# Editing a minibinder against a Dinoroseobacter response regulator

The target is a response regulator transcription factor from Dinoroseobacter, or possibly one domain of it.

Target sequence: MRTASDTVRNAIDHACDAQSALSVEARFERHLRRLTPRERQVHDAVVAGEPNKNIAMDLGLAKKTVKVHRARVMQKMGMRNLADLVRAAVTRRIGAP

Starting binder: DDDDDVDELKKEVQKFMQRVIEYLKKQAKERGDALAALLARIVQGQLSDLDDDDDVTKDELRGLADDVTQLLRFLAVMNALAQ

Modelled complex:
């Protein structure tokens, strides 16, 4: 009975670890799905290192409009600053440690 | 005096960002560090936008400097994990 209890506890621990990784990835993907197509273009350009002026030129937008889209991207992604946005994008591509 | 303070802070942040860019480019070239290369592009883009921003505030400048610092810390953490 103690051996069976230990087996169940170990299975729960493994499931929690796997669930945590899936939760992070699923949450990130849900946030990405909330972006409009234009916001997604801005998100992808920002994390690739494009300055606002180049994003504006590439998308045919005013720089002011790019700033508005960046603010909406930050809000919808739940990020407070550029570093957090970049970290999340990079960590997803590299995978969880 | 306030205008001089903002202009001086802007120049200090620009110098800081330029040094960071040089460091990141060196890490990317010498170590083949793809993350350093990406971060160099990101900081360079932010510097280019800052150069064009005549209306930047002290709070925005401090936030930008903090962003750059956090990106360096992120690189340091990722490099430590790779060992």
């Amino acid at each position: 009975m103690r051996t069976a209890s230990d087996t169940v506890r170990n299975a729960i621990d493994h499931a929690c670890d796997a669930q945590s990784a899936l939760s992070v990835e699923a949450r990130f993907e849900r946030h990405l799905r909330r972006l409009t197509p234009r916001e997604r273009q801005v998100h992808d350009a920002v994390v690739a290192g494009e300055p606002n002026k180049n994003i504006a030129m590439d998308l045919g937008l005013a720089k002011k409009t790019v700033k508005v889209h960046r603010a909406r991207v930050m809000q919808k992604m739940g990020m407070r600053n550029l570093a957090d946005l970049v970290r999340a994008a990079v960590t997803r591509r590299i995978g969880a440690p | 005096d306030d205008d001089d303070d903002v202009d001086e802070l802007k120049k200090e942040v620009q110098k800081f960002m330029q040094r960071v860019i040089e460091y990141l480019k060196k890490q990317a070239k010498e170590r083949g560090d793809a993350l350093a290369a990406l971060l160099a592009r990101i900081v360079q883009g932010q510097l280019s936008d800052l150069d064009d921003d005549d209306d930047v505030t002290k709070d925005e400048l401090r936030g930008l400097a903090d962003d750059v610092t956090q990106l360096l810390r992120f690189l340091a953490v990722m490099n430590a994990l790779a060992q």

All structures and binding effects here are computed predictions, not measurements.

## Trial 1: L35F, F74Y

Carrying L35F and F74Y, the binder is predicted to bind less well than the starting design, which remains the parent sequence. Binder Phe35 rests on target Val90, as Leu35 did. Binder Phe74 covered target Arg87 and Val90, whereas Tyr74 lies against Ala83 and Arg87. Moving the ring off a hydrophobic valine may be the cost, despite a new hydrogen bond from binder Asp67 to the backbone of target Leu82.

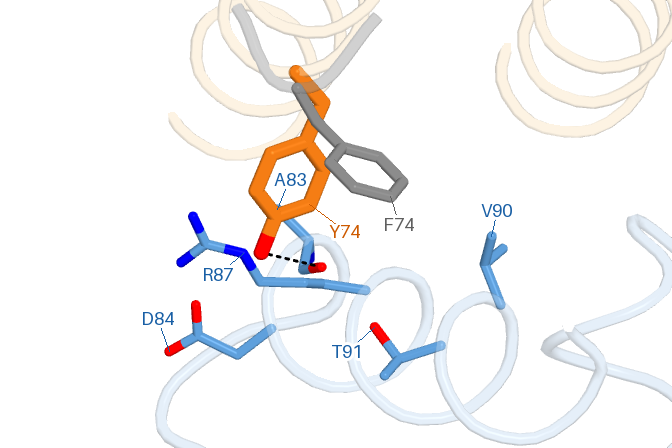
F74Y, with the old side chain gray, the new one orange, and target residues including Ala83, Arg87 and Val90 blue. Throughout, dashed lines are the polar contacts of just the one model drawn; only those that persist from model to model count as bonds in the text.

## Trial 2: I42E, L71F

The predicted outcome of I42E and L71F is a large loss of binding. In the parent, binder Ile42 contacts target Gly49 and Val86, and binder Leu71 contacts target Ala83 and Val86. The variant cannot be placed reliably, so its contacts are unknown. A charge beside Val86 or a ring too bulky for the leucine's space could each be responsible.

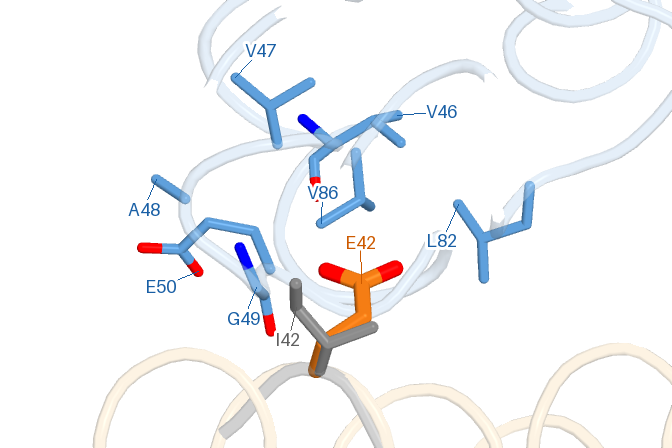
I42E overlaid on the parent's pose, near target Gly49, Leu82 and Val86.

## Trial 3: D67E, L71N

Adding D67E and L71N is expected to make binding much weaker. No dependable bound structure emerges. Glutamate lengthens binder Asp67, which lay against target Leu82, while asparagine puts a polar amide where binder Leu71 met target Ala83 and Val86. The latter looks more damaging, since those side chains offer no hydrogen bonds, but the edits are not tested apart.

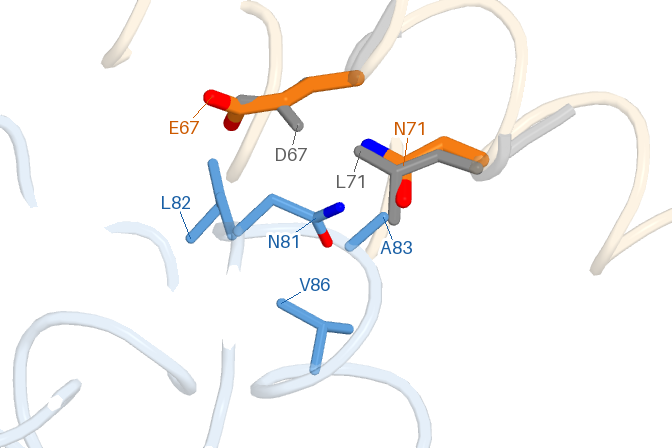
D67E and L71N overlaid on the parent's pose, beside target Leu82, Ala83 and Val86.

## Trial 4: L35P, R41H, I42T, D49S

With L35P, R41H, I42T and D49S, predicted binding is severely impaired, and the binder's placement is uncertain. Binder Arg41 and Asp49 had hydrogen-bonded to the target backbone at Ala48 and Asn52, respectively, and shorter replacements may not reach. Proline could also distort the binder's second helix, and threonine offers target Val86 less hydrophobic surface than isoleucine.

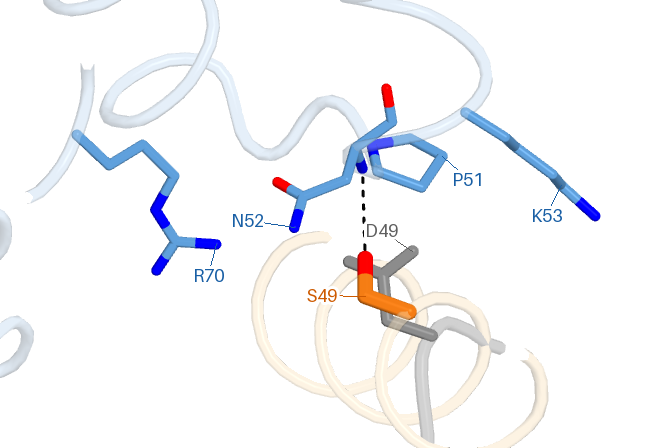
D49S beside target Pro51, Asn52 and Lys53.

## Trial 5: G45Y, D49E

For G45Y and D49E, the computed result is a large loss of binding, with no trustworthy complex to inspect. Binder Gly45 only grazed target Gly49 and Pro51, and a tyrosine may be too big for the gap. The extra methylene of binder Glu49 could also misalign the hydrogen bond to the backbone of target Asn52.

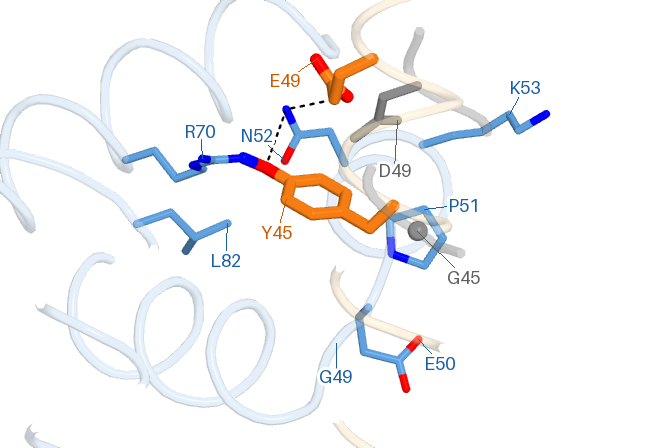
D49E and G45Y near target Gly49, Pro51 and Asn52.

## Trial 6: L35F, L38I, G45I, Q46V

Introducing L35F, L38I, G45I and Q46V is predicted to weaken binding greatly. The bound arrangement is unresolved. Three beta-branched residues enter the binder's second helix, where their bulk close to the backbone may fit poorly. In particular, binder Ile45 could crowd target Gly49 and Pro51, and binder Val46 may fall short of target Leu82, which the glutamine reached.

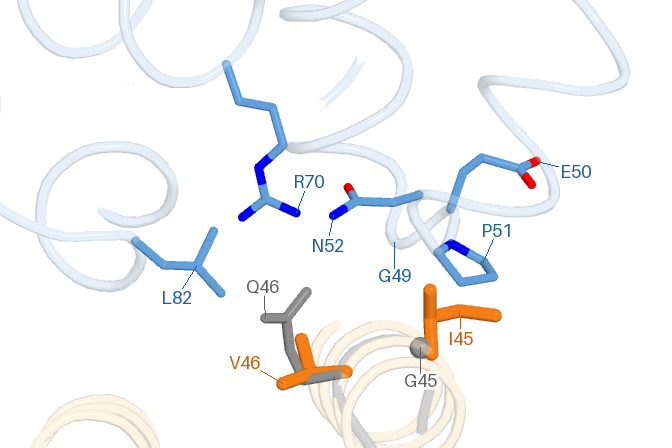
G45I and Q46V overlaid on the parent's pose, near target Gly49, Pro51 and Leu82.

## Trial 7: L38Q, D67L, L71A, F74N

Carrying L38Q, D67L, L71A and F74N, the binder is modelled as binding far worse than the parent sequence, and it finds no convincing position. Binder Leu38, Leu71 and Phe74 together covered target Ala48, Ala83, Val86, Arg87 and Val90. Making all three smaller or polar probably removes more hydrophobic contact than a leucine at binder position 67 can restore.

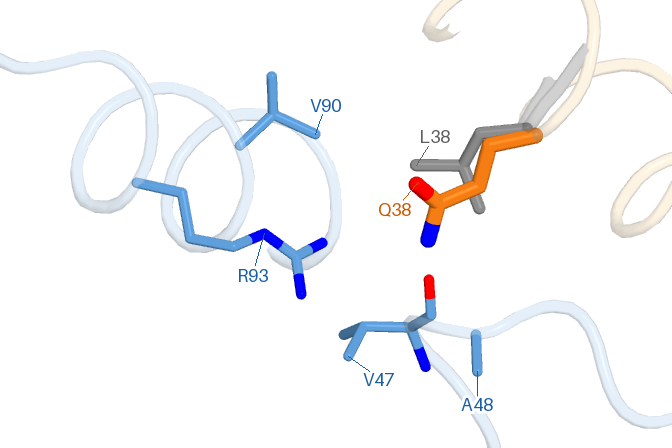
L38Q overlaid on the parent's pose, near target Val47, Ala48 and Val90.

## Trial 8: I42M, Q46L, D67Y, L71T

The predicted effect of I42M, Q46L, D67Y and L71T is a steep drop in binding. Binder Gln46 and Asp67 shared target Leu82, while binder Ile42 and Leu71 shared target Val86, so both contact points are reshaped at once. No reliable structure shows the consequences, but fit may matter here as much as hydrophobicity.

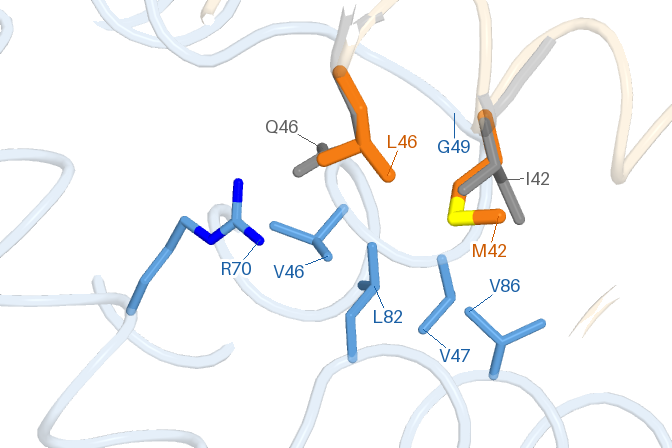
I42M and Q46L overlaid on the parent's pose, near target Arg70, Leu82 and Val86.

## Trial 9: L39F, Q46N, D49E, D53S

Adding L39F, Q46N, D49E and D53S is expected to make binding far weaker, and leaves the complex ill defined. Binder Asn46 has less reach toward target Leu82, and binder Glu49 may overshoot the backbone of target Asn52. D53S removes a negative charge near target Lys67, while L39F adds bulk near target Val86. Any of these could contribute.

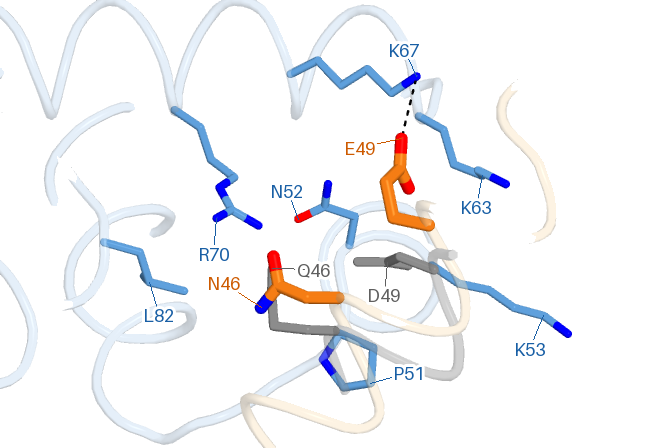
D49E and Q46N near target Asn52, Arg70 and Leu82.

## Trial 10: D49N, D67S

With D49N and D67S, predicted binding improves, and this variant becomes the parent sequence. Binder Asn49 keeps the aspartate's contacts with target Pro51 and Asn52, including the backbone hydrogen bond, and adds a hydrogen bond to the Asn52 side chain. An amide can both donate and accept, which plausibly suits a partner asparagine.

Binder Ser67 only brushes target Leu82, where the aspartate had packed. Elsewhere, binder Ile42, Ser48 and Gln70 gain contact with target Val47, Pro51 and Ala83, respectively, although Ser48 loses its hydrogen bond to target Lys53. Either edit may contribute to the gain.

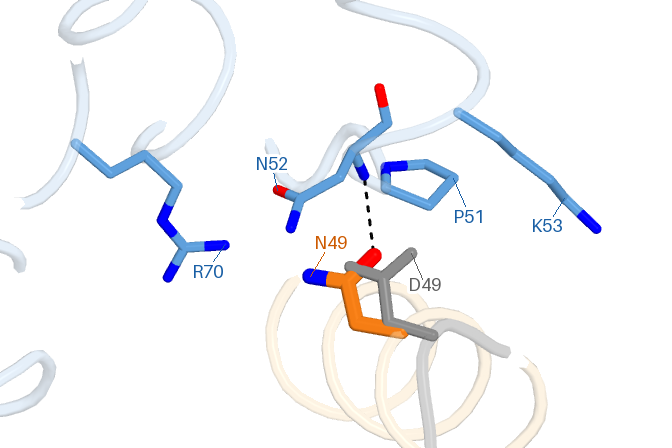
D49N beside target Pro51, Asn52 and Lys53.

## Trial 11: L38H, R41K

The computed outcome of L38H and R41K is essentially no change in binding, and the parent sequence is kept. In that parent, binder Leu38 and Arg41 only skim the target. Binder His38 gains a hydrogen bond to the backbone of target Val47 and rests on Ala48, while binder Lys41 stays marginal. The added contacts bring no evident benefit, perhaps because histidine must shed water to make them.

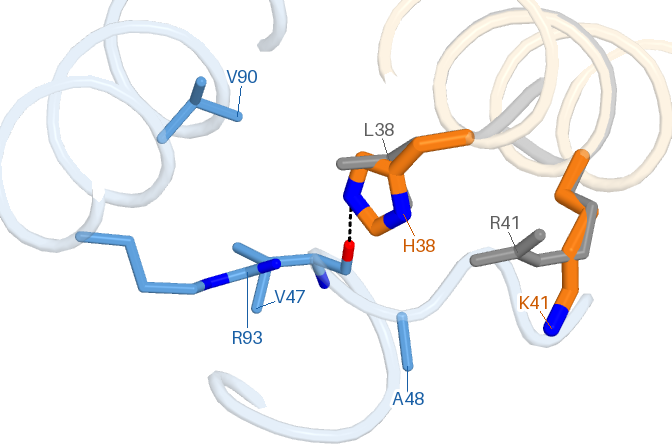
L38H and R41K near target Val47, Ala48 and Arg93.

## Trial 12: D33N, N49D

Introducing D33N and N49D is predicted to make binding weaker. Binder position 33 lies in a loop and has no lasting target contact in either form. Restoring binder Asp49 removes the hydrogen bond to the side chain of target Asn52. Binder Ile42 and Ser48 also release target Val47 and Pro51, while Ser48 regains its bond to target Lys53. This near reversal of trial 10 points to Asn49 as the useful edit there, though an indirect effect of D33N remains possible.

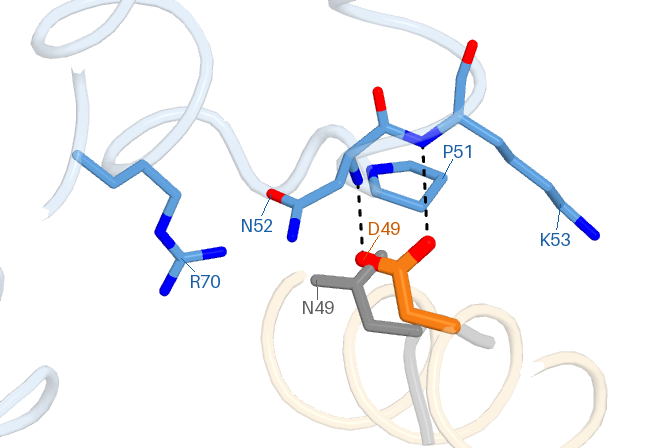
N49D beside target Pro51, Asn52 and Lys53.

## Trial 13: L38M, R41D, F74H, M78V

Carrying L38M, R41D, F74H and M78V, the binder is greatly impaired in modelled binding. Binder Met38 reaches target Arg93, and binder Asp41 remains peripheral. Binder His74 keeps target Arg87 but loses Val90, binder Val78 gives up a faint contact with target Ile94, and binder Ile42 leaves target Gly49. Thinner hydrophobic coverage is a plausible cause, echoing trial 1.

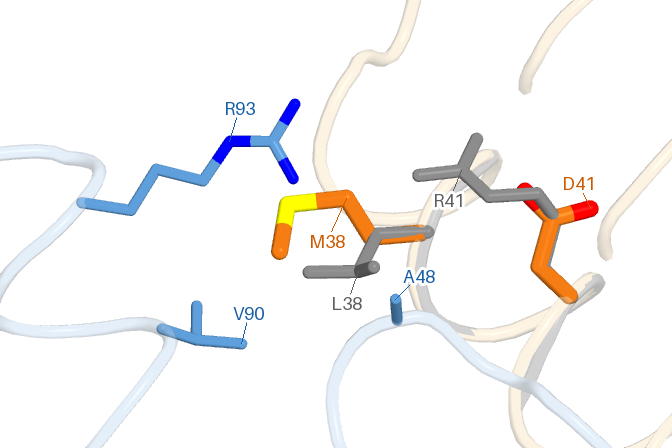
L38M and R41D near target Ala48, Val90 and Arg93, with the parent overlaid on the variant's pose.

## Trial 14: R41T, N49Y, S67W, Q70T

For R41T, N49Y, S67W and Q70T, the prediction is a large loss of binding, without a credible bound structure. Binder Tyr49 is unlikely to reproduce the compact amide's hydrogen bonds to target Asn52. Binder Trp67 may also crowd target Asn81 and Leu82, and binder Thr70 may miss target Ala83, which the glutamine contacted.

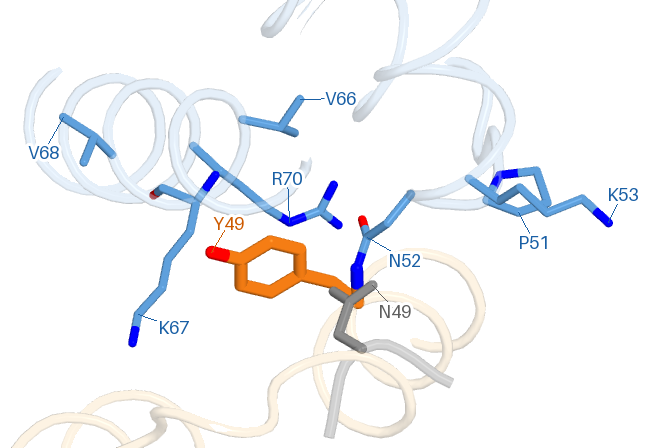
N49Y near target Asn52, Lys67 and Arg70.

## Trial 15: L38M, R41Y, L71R, F74M

Adding L38M, R41Y, L71R and F74M is expected to weaken binding sharply. The variant's position is too uncertain to read contacts from. Binder Arg71 is a likely culprit, bringing a long, charged side chain to target Ala83 and Val86, close to the positive Arg87. F74M also removes the ring that lay across target Arg87 and Val90.

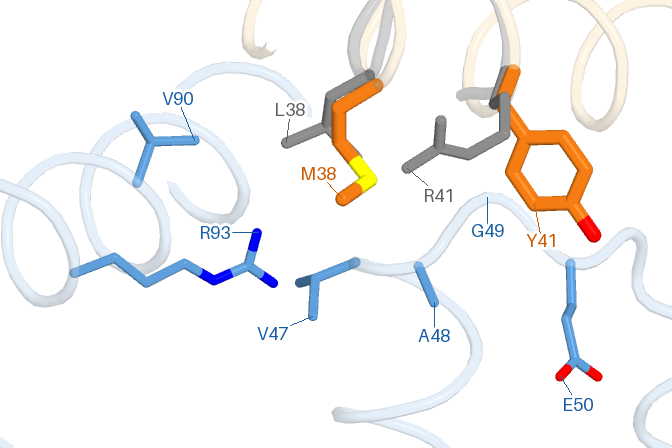
L38M and R41Y overlaid on the parent's pose, near target Ala48, Gly49 and Arg93.

## Trial 16: L35S, R41L, L71S, F74W

With L35S, R41L, L71S and F74W, predicted binding falls far below that of the parent sequence, and no clear docking arrangement appears. Small, polar serines replace binder Leu35, which touched target Val90, and binder Leu71, which touched target Ala83 and Val86. That probably strips away hydrophobic contact that a larger ring at binder position 74 cannot replace.

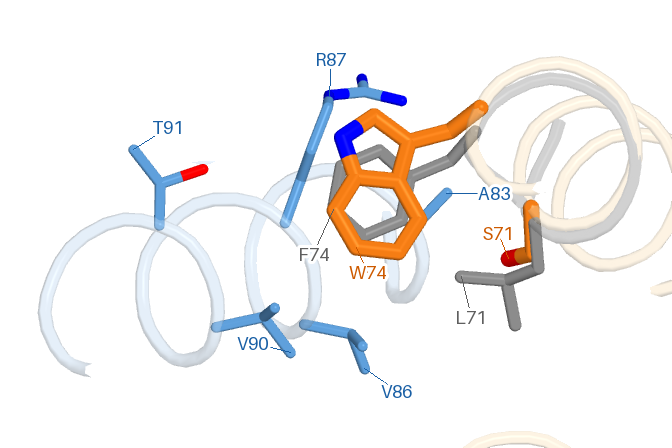
F74W and L71S overlaid on the parent's pose, near target Val86, Arg87 and Val90.

## Trial 17: S67I, F74D

The predicted outcome of S67I and F74D is about the same binding, so neither is carried forward. Binder Ile67 settles against target Asn81, Leu82 and Ala83, which serine hardly reached. Binder Asp74 loses target Val90 but forms a salt bridge with Arg87, and binder Met78 now covers both. These gains may offset the missing ring, which would explain why leaving Val90 is tolerated here, unlike in trials 1 and 13.

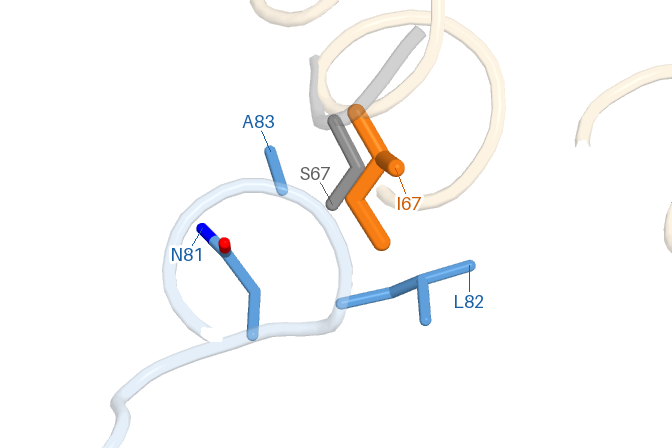
S67I beside target Asn81, Leu82 and Ala83.

## Trial 18: L39Y, M78L

Introducing L39Y and M78L is expected to make binding weaker. Binder Tyr39 lies against target Val86 and Val90, where leucine only grazed Val86. Binder position 78 trades a light touch on target Ile94 for one on Val90. Contact increases, so the contacts alone do not explain this loss.

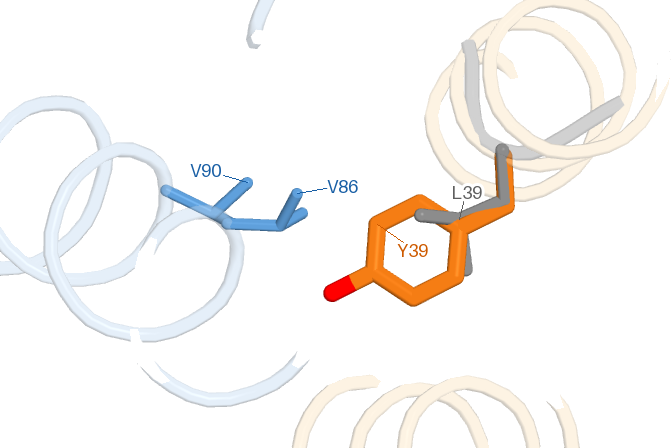
L39Y near target Val86 and Val90, with the parent overlaid on the variant's pose.

## Trial 19: G45A, Q46E, D66E, V77E

Carrying G45A, Q46E, D66E and V77E, the binder is improved in predicted binding, and all four edits are kept. Binder Ala45 nestles against target Gly49, Glu50 and Pro51, suggesting that a methyl group fits where tyrosine and isoleucine may be too large. Binder Glu46 retains target Leu82 and turns the parent's hydrogen bond with target Arg70 into a salt bridge. Binder Glu77 pairs with target Arg87, where valine made no steady contact, while binder Glu66 loses a faint contact with target Asn81.

Binder Glu60 also gains a salt bridge to target Lys67, although binder Ile42 leaves target Val47 and Gly49, and binder Ser48 leaves target Pro51. Better charge pairing and the alanine's fit probably outweigh these losses, but no edit is isolated.

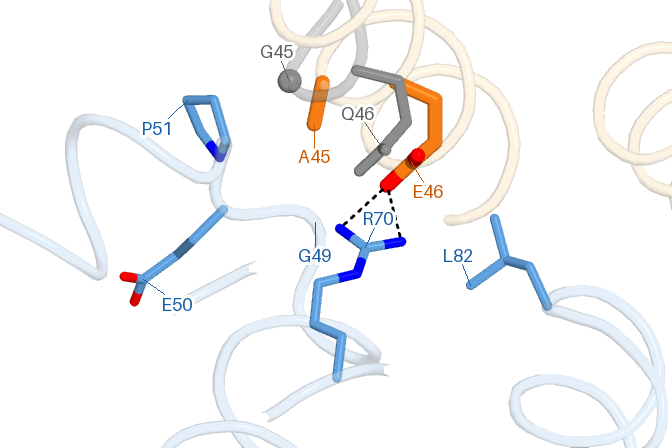
G45A and Q46E near target Gly49, Pro51, Arg70 and Leu82.

## What this target wants from a binder

The best design overall is that of trial 19, which combines G45A, Q46E, D49N, D66E, D67S and V77E. It is predicted to bind far better than the start, with a confidently modelled interface.

Final binder: DDDDDVDELKKEVQKFMQRVIEYLKKQAKERGDALAALLARIVQAELSNLDDDDDVTKDELRGLAESVTQLLRFLAEMNALAQ

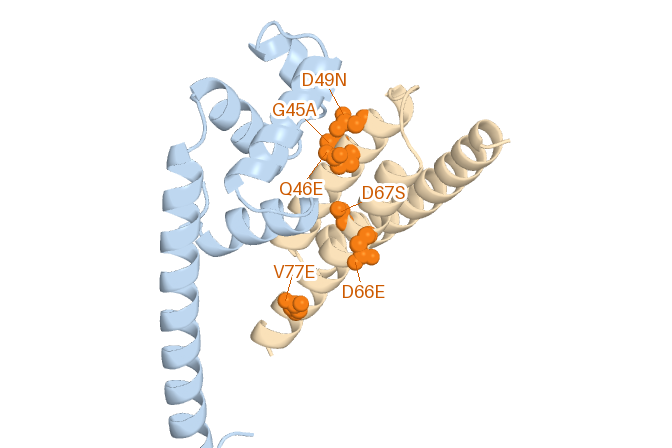
The whole final complex, with the target pale blue, the binder pale orange and the side chains that differ from the start as orange spheres.

The predictions favor a hydrophobic center, with binder Ile42 and Leu71 on target Val86, binder Leu35 and Phe74 on target Val90, and binder Leu38 on target Ala48. Every variant replacing Ile42 or Leu71 fares far worse, though always alongside other edits. Binder position 74 tolerates aspartate in a variant where neighboring residues add packing.

Beside that center, they favor a small alanine at binder position 45 and an asparagine at 49 that bonds to both the backbone and side chain of target Asn52. Acidic binder residues then meet the target's basic ones: Glu46 with Arg70, Glu77 with Arg87, Asp52 with Lys63, and Asp53 and Glu60 with Lys67.

The same predictions argue against polar or charged residues at binder positions 42 and 71, bulk at 45, longer side chains at 49, and reduced coverage of target Val90. Since all edits come in groups, these preferences are inferences, and extra contact alone does not ensure better predicted binding.